User: The target is an expansin-like EG45 domain-containing protein from the FCB group.

Target sequence: MKPNYKIRIIFILLICSFFVCNNQHSIELPNTISCTDPVEIHSGVATYYDFADGSGNCCFPPTPDDLMVGAMNHTDYDNSYACGSCVEIDGPEGKIQIRIVDQCPECKDGHIDLSPLAFSKIAPLEHGVVPISWKRIPCKVNGPIVYHFKAGCNPWWIAIQVRNHRNPVLKLEFGNRLGIFSEIPRTTYNYFIKGDGLGSGPFVFRVTDLFGHQLTDTISFPPNDTGEVSGKGQFPLCGEEN

Starting minibinder: SPEEELNELSKEEISGWVDKLVEQGDPDPLRNFLKRLVSRGRLPSSVFNIADNPKLFREVFDELEDEIEEVLSR

Folding the sequences together gives this model.
Amino acid sequence: MKPNYKIRIIFILLICSFFVCNNQHSIELPNTISCTDPVEIHSGVATYYDFADGSGNCCFPPTPDDLMVGAMNHTDYDNSYACGSCVEIDGPEGKIQIRIVDQCPECKDGHIDLSPLAFSKIAPLEHGVVPISWKRIPCKVNGPIVYHFKAGCNPWWIAIQVRNHRNPVLKLEFGNRLGIFSEIPRTTYNYFIKGDGLGSGPFVFRVTDLFGHQLTDTISFPPNDTGEVSGKGQFPLCGEEN
Amino acid sequence: SPEEELNELSKEEISGWVDKLVEQGDPDPLRNFLKRLVSRGRLPSSVFNIADNPKLFREVFDELEDEIEEVLSR
Repeated sequence: MKPNYKIRIIFILLICSFFVCNNQHSIELPNTISCTDPVEIHSGVATYYDFADGSGNCCFPPTPDDLMVGAMNHTDYDNSYACGSCVEIDGPEGKIQIRIVDQCPECKDGHIDLSPLAFSKIAPLEHGVVPISWKRIPCKVNGPIVYHFKAGCNPWWIAIQVRNHRNPVLKLEFGNRLGIFSEIPRTTYNYFIKGDGLGSGPFVFRVTDLFGHQLTDTISFPPNDTGEVSGKGQFPLCGEEN
Repeated sequence: SPEEELNELSKEEISGWVDKLVEQGDPDPLRNFLKRLVSRGRLPSSVFNIADNPKLFREVFDELEDEIEEVLSR
């Protein structure tokens, strides 16, 4: 059958459009996964790079007190969706947990390019390239999620990064006066940018993690329109939802 | 709305926003703001202050050169 005509009839007959209305973010949206889904195990290799200071293509500031970081291969970086997420890596000499802060565009599927410190905990540096497996894990975070306003934010252009998130961030939305939320597009360098601005604020932001958990915050421009503003809460662990 | 907020800016406020965006040094928001000003015939002469930041100047001016030159030639 031509499924598209049945879909068209359903659209018309369901003017309240329960499935069609659910497509009002009609741009290709990443899907949530269930907390009960099996955790995907990835296979590949680890290498290391000398400039791993916590900064990188994810546009996080350096973290000199936490160098358990890495650069994700192009496929699994997933146009910055991996940024700020955590993985557990099983290597030849042990398991480690690292935070994704960068992209390795030349790395093949399953490859993670580690800080030298992180690499040294799973293999001697002279080995250069070692086999690994890895999986996403919740990050060990303290306190609420944080919104960072990129330098240059103003009422006519706004760029927001979400930081300190336990689970991978799937999307950022803004709410209008009627409580209708619209998605803010994400760049490949981990900022959500509304190129026509959102006005002077305050802003109602809703953040959705990989598992469909949502946090909603009312946020104002920080002093000088750039910098960090803390939200009020943090994503739950799977199994700790209420 | 953002458009209403832009329309309400004084000449002095526009110059203040340009100066601030130049100081902050990110070409994207500066270029965005300047494009909005050009489309409204409100580009201030202070826009040439971006020359104090050669990288910023190159990234912004190269994309807006024709628009800026047209406005200034009137």

Reply: All structures and changes in binding described here are computed predictions, unconfirmed by measurement.

User: What does L9V+L21V+N32D do to the binder?

Reply: Binder L9 rests on target W156 and L21 on target G152, while N32 touches target W157 and hydrogen-bonds to the G195 backbone. The variant is predicted to diminish binding sharply, and no reliable pose emerges. The valines may fall short, and aspartate lacks asparagine's side-chain hydrogen-bond donor.

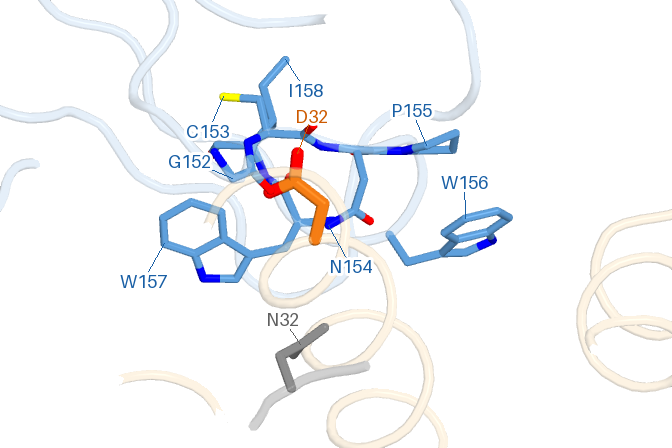
N32D is overlaid on the earlier pose, with the old side chain gray, the new one orange, and target residues, including W156 and W157, blue. Only one of the repeated predictions is pictured each time, with dashes for its possible hydrogen bonds; the text counts only contacts that most of the models share.

User: What about P2K+E5R+F33H?

Reply: All three original residues contact target W156; P2 also meets target L198 and G199, and E5 hydrogen-bonds to target S200. This is a far poorer predicted binder, with no dependable placement. Arginine probably cannot replace glutamate as a hydrogen-bond acceptor, though any of the replacements could be responsible.

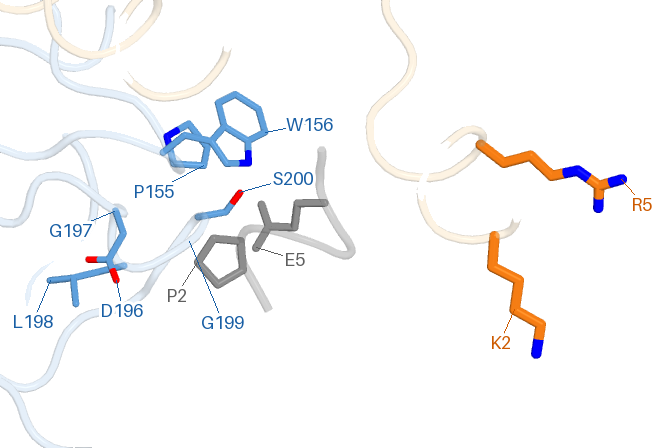
P2K+E5R is overlaid on the earlier pose near target W156, G199 and S200.

User: And L21V+D28F+R36N?

Reply: L21 touches target G152, D28 lies against target W157, and R36 hydrogen-bonds to the target backbone at W156 and G195. The combination is expected to hurt badly. Its pose is uncertain, but asparagine may be too short to cover target W156 as arginine does.

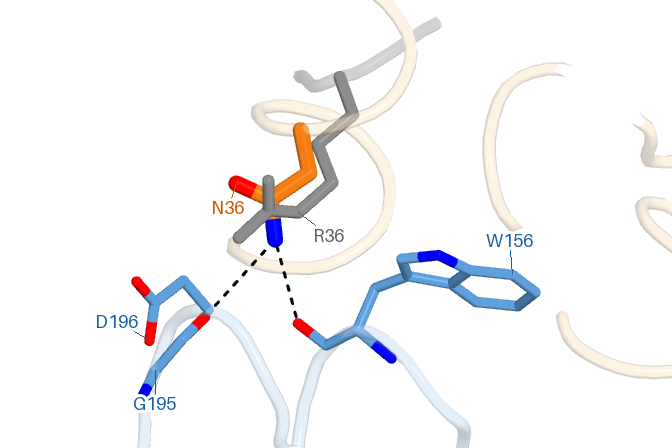
R36N appears beside target W156, G195 and D196.

User: How does L6I+Q24D+F33I fare?

Reply: L6 and F33 press against target W156, and Q24 hydrogen-bonds to the target's G152 backbone. The variant is predicted to diminish binding greatly. The binder sits differently: I33 meets target P105, I6 grazes target E106 and H111, and D24 brushes target Y189. The isoleucines may fit poorly around the tryptophan.

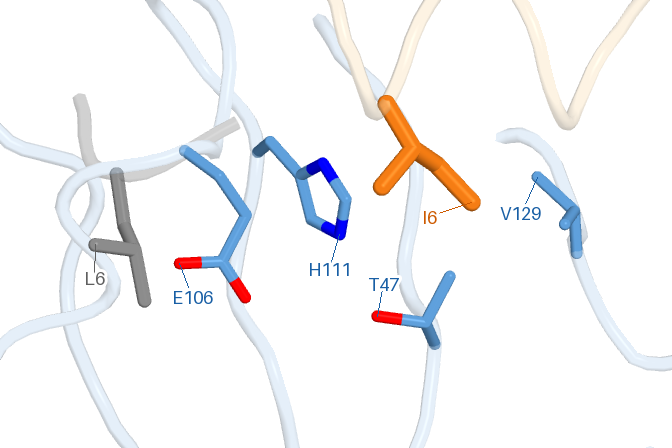
L6I appears near target E106 and H111, with the old binder overlaid on the variant's pose.

User: What happens with E5M+K20R+Q24E?

Reply: E5 hydrogen-bonds to target S200 and Q24 to target G152, while K20 forms a salt bridge with target D225. The result is a much poorer predicted binder without a trustworthy pose. Losing an acceptor at binder position 5 and a donor at 24 could explain it.

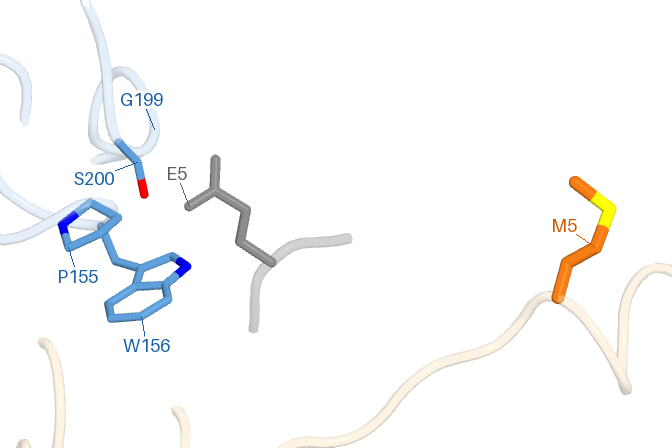
E5M is overlaid on the earlier pose near target W156 and S200.

User: What about L6F+R36K+D52S?

Reply: L6 and R36 lie against target W156, R36 also bonds to the target backbone, and D52, in a binder loop, has no lasting target contact. These replacements are predicted to boost binding, and the variant becomes the working design.

F6 and K36 both touch target W156. Lysine lacks arginine's backbone bonds, and binder N32 switches its hydrogen bond from the target's G195 backbone to that of W156. Phenylalanine's broad ring may cover the tryptophan better, but its contribution is not isolated.

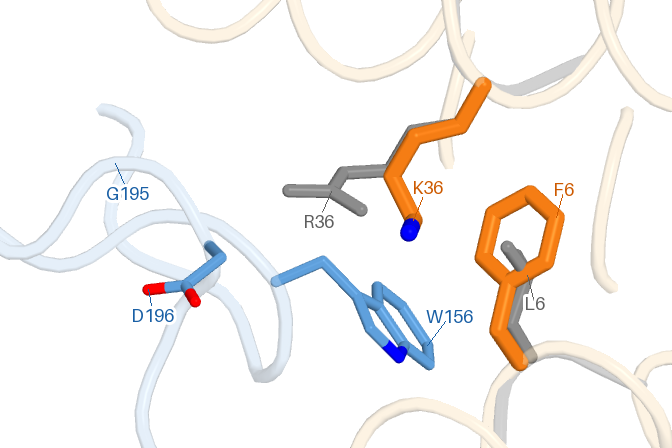
L6F+R36K appears with target W156, G195 and D196.

User: And E5N+Q24S+K36W on that working design?

Reply: E5 and Q24 hydrogen-bond to target S200 and G152, respectively, and K36 leans on target W156. This set is expected to hurt severely, leaving no credible pose. The shorter polar side chains may miss their partners, and a new tryptophan may crowd the target's own.

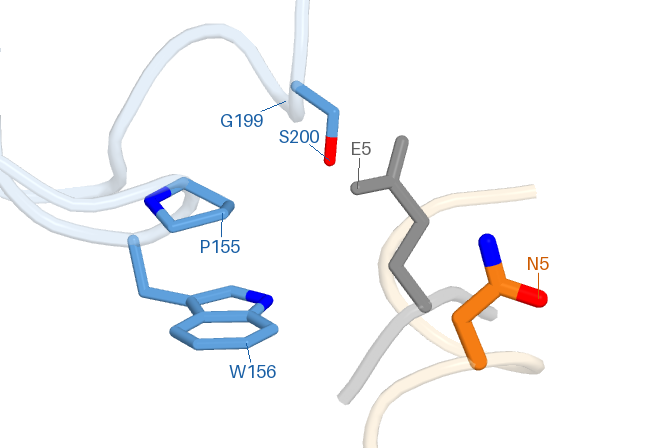
E5N is overlaid on the earlier pose beside target G199 and S200.

User: What does P2A+F33Y+K36T do?

Reply: P2 makes a backbone hydrogen bond to target W156, which F33 and K36 also touch. The variant is a far poorer predicted binder and cannot be placed reliably. Tyrosine may bury an unpaired hydroxyl, while threonine is short and generally less suited to helices.

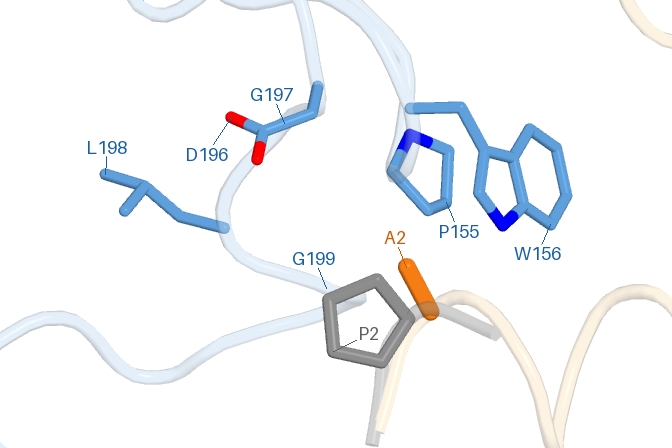
P2A is overlaid on the earlier pose near target W156 and G199.

User: How about P2F+D26F+F33Q?

Reply: P2 and F33 contact target W156, and the binder's loop residue D26 forms a salt bridge with target K150. Together the replacements are predicted to diminish binding steeply. The new contacts are uncertain, but removing both a charge pair and a nonpolar ring is a plausible cause.

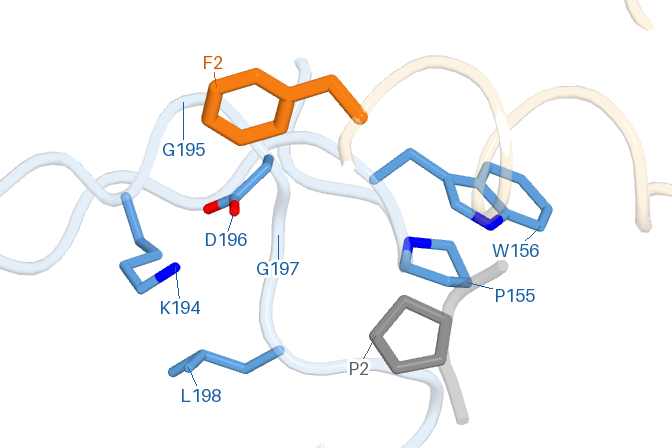
P2F is overlaid on the earlier pose beside target W156 and L198.

User: And E5Y+K20R+K36R?

Reply: E5 bonds to target S200, K20 to target N224 and D225, and K36 touches target W156. This variant is expected to hurt greatly, and its placement is unresolved. Because the starting design accommodates R36, suspicion falls more on the other replacements, particularly the bulky tyrosine.

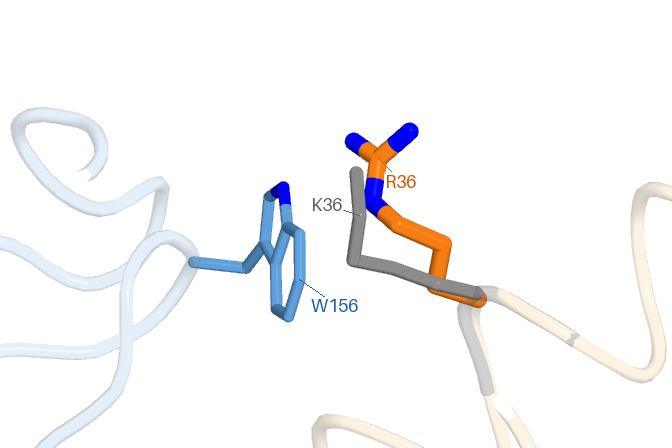
K36R is overlaid on the earlier pose next to target W156.

User: What comes of F6Y+K20Y+P29R?

Reply: F6 meets target W156, K20 pairs with target D225, and P29 nestles against target G152 and W157. A much poorer predicted binder results, with no convincing pose. Tyrosine cannot keep the salt bridge, and arginine may be too large for proline's niche.

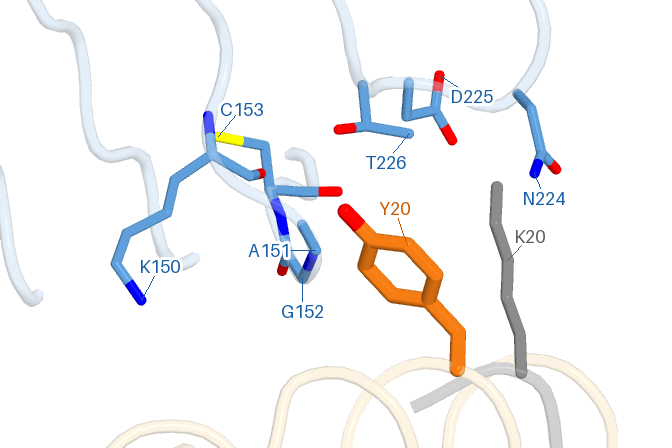
K20Y is overlaid on the earlier pose near target N224 and D225.

User: What about E5F+L9F+Q24N?

Reply: E5 hydrogen-bonds to target S200, L9 touches target W156, and Q24 reaches the target's G152 backbone. The change is predicted to diminish binding heavily. No clear pose shows why, though phenylalanine cannot make glutamate's hydrogen bonds and asparagine may lack glutamine's reach.

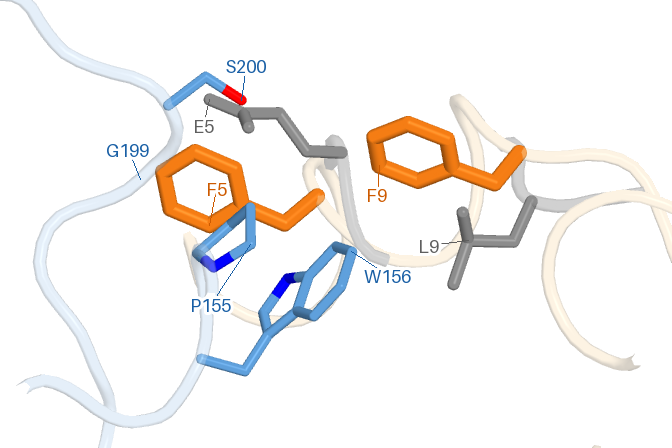
E5F+L9F is overlaid on the earlier pose beside target W156 and S200.

User: How does L21I+V22A+V38M fare?

Reply: L21, in the binder's second helix, touches target G152, while neither valine keeps a target contact. This set is expected to help, and it is carried into the working design.

I21 now rests on target N154. Binder Q24 settles against target G152 and gains a hydrogen bond to the target's N224 backbone, while K20 loses its own. Binder N32 returns its bond to target G195, and D28 leaves target W157. Isoleucine's branching may seat the helix better, although the other replacements could act indirectly.

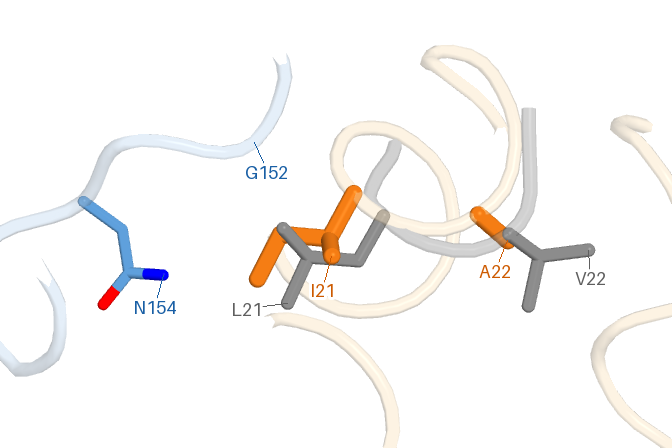
L21I+V22A appears with target G152 and N154.

User: And F6L+K20R+I21L?

Reply: F6 covers target W156, K20 meets target N224 and D225, and I21 touches target N154. This is a poorer predicted binder than the working design. The pose shifts, with L6 still on target W156 and L21 back on target G152. R20 keeps the salt bridge and bonds to the target's N224 backbone, but binder Q24 loses its bonds to target G152 and N224. That loss may account for the decline.

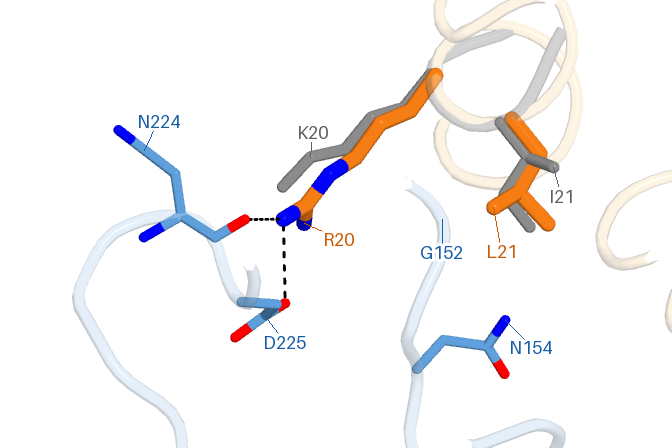
K20R+I21L appears near target G152, N154, N224 and D225, with the old binder overlaid on the variant's pose.

User: What does F6H+K20L+P29S do?

Reply: F6 lies on target W156, K20 pairs with target D225, and P29 fits against target G152 and W157. The replacements are expected to hurt badly, and no reliable pose is found. Two nonpolar contacts turn polar and a charge disappears, probably weakening several parts of the interface.

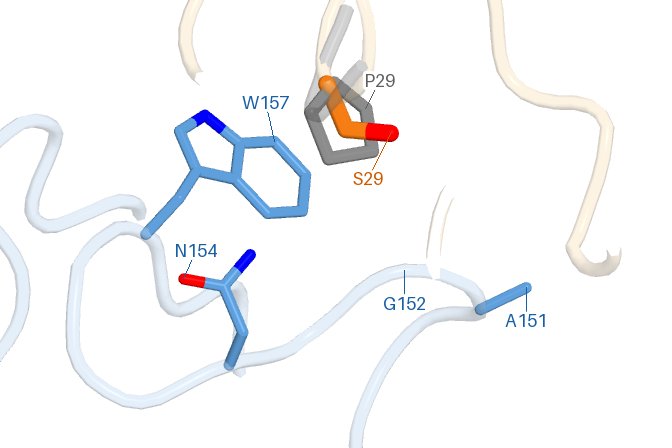
P29S is overlaid on the earlier pose near target G152 and W157.

User: How about E5D+I21S+Q24E?

Reply: E5 bonds to target S200, I21 rests on target N154, and Q24 bridges the target backbone at G152 and N224. The variant is predicted to diminish binding sharply, with its contacts unresolved. Aspartate and serine may be too short, and glutamate cannot donate hydrogen bonds as glutamine does.

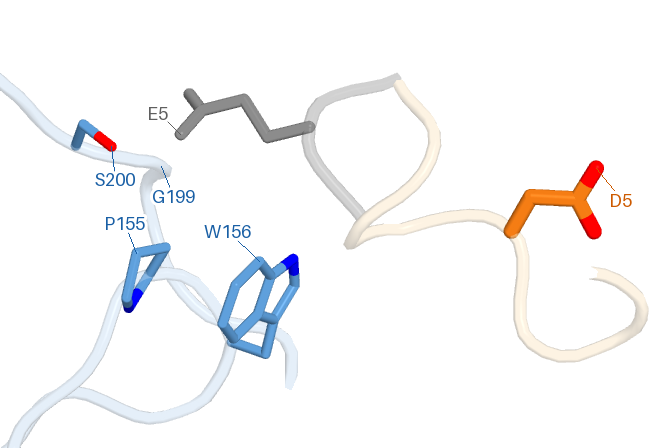
E5D is overlaid on the earlier pose beside target G199 and S200.

User: Which design comes out best?

Reply: The working design carrying L6F+L21I+V22A+R36K+V38M+D52S, a far better predicted binder than the start.

Its sequence: SPEEEFNELSKEEISGWVDKIAEQGDPDPLRNFLKKLMSRGRLPSSVFNIASNPKLFREVFDELEDEIEEVLSR

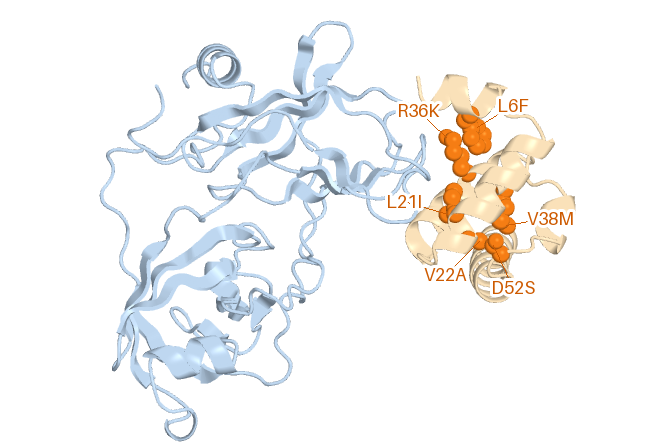
The whole complex shows the target pale blue and the binder pale orange, with side chains that differ from the start as orange spheres.

User: What does this target want from a binder?

Reply: The predictions favor a largely nonpolar cradle for the target's loop residue W156, built from binder P2, F6, L9, W17, F33 and the long side chain of K36. Beside it, they favor a branched I21 against target N154 and a compact P29 against target G152 and W157.

Around that core, the favored polar groups match their partners in reach and chemistry: binder E5 for target S200, the amides of Q24 and N32 for the target backbone, and K20 and D26 for the opposite charges of target D225 and K150.

The predictions argue against shortening those polar side chains, swapping amides for acids, removing the salt bridges, or putting polar groups at binder positions 6 and 33. Every variant combines replacements, and binder W17 is never varied, so these preferences for individual positions remain inferences.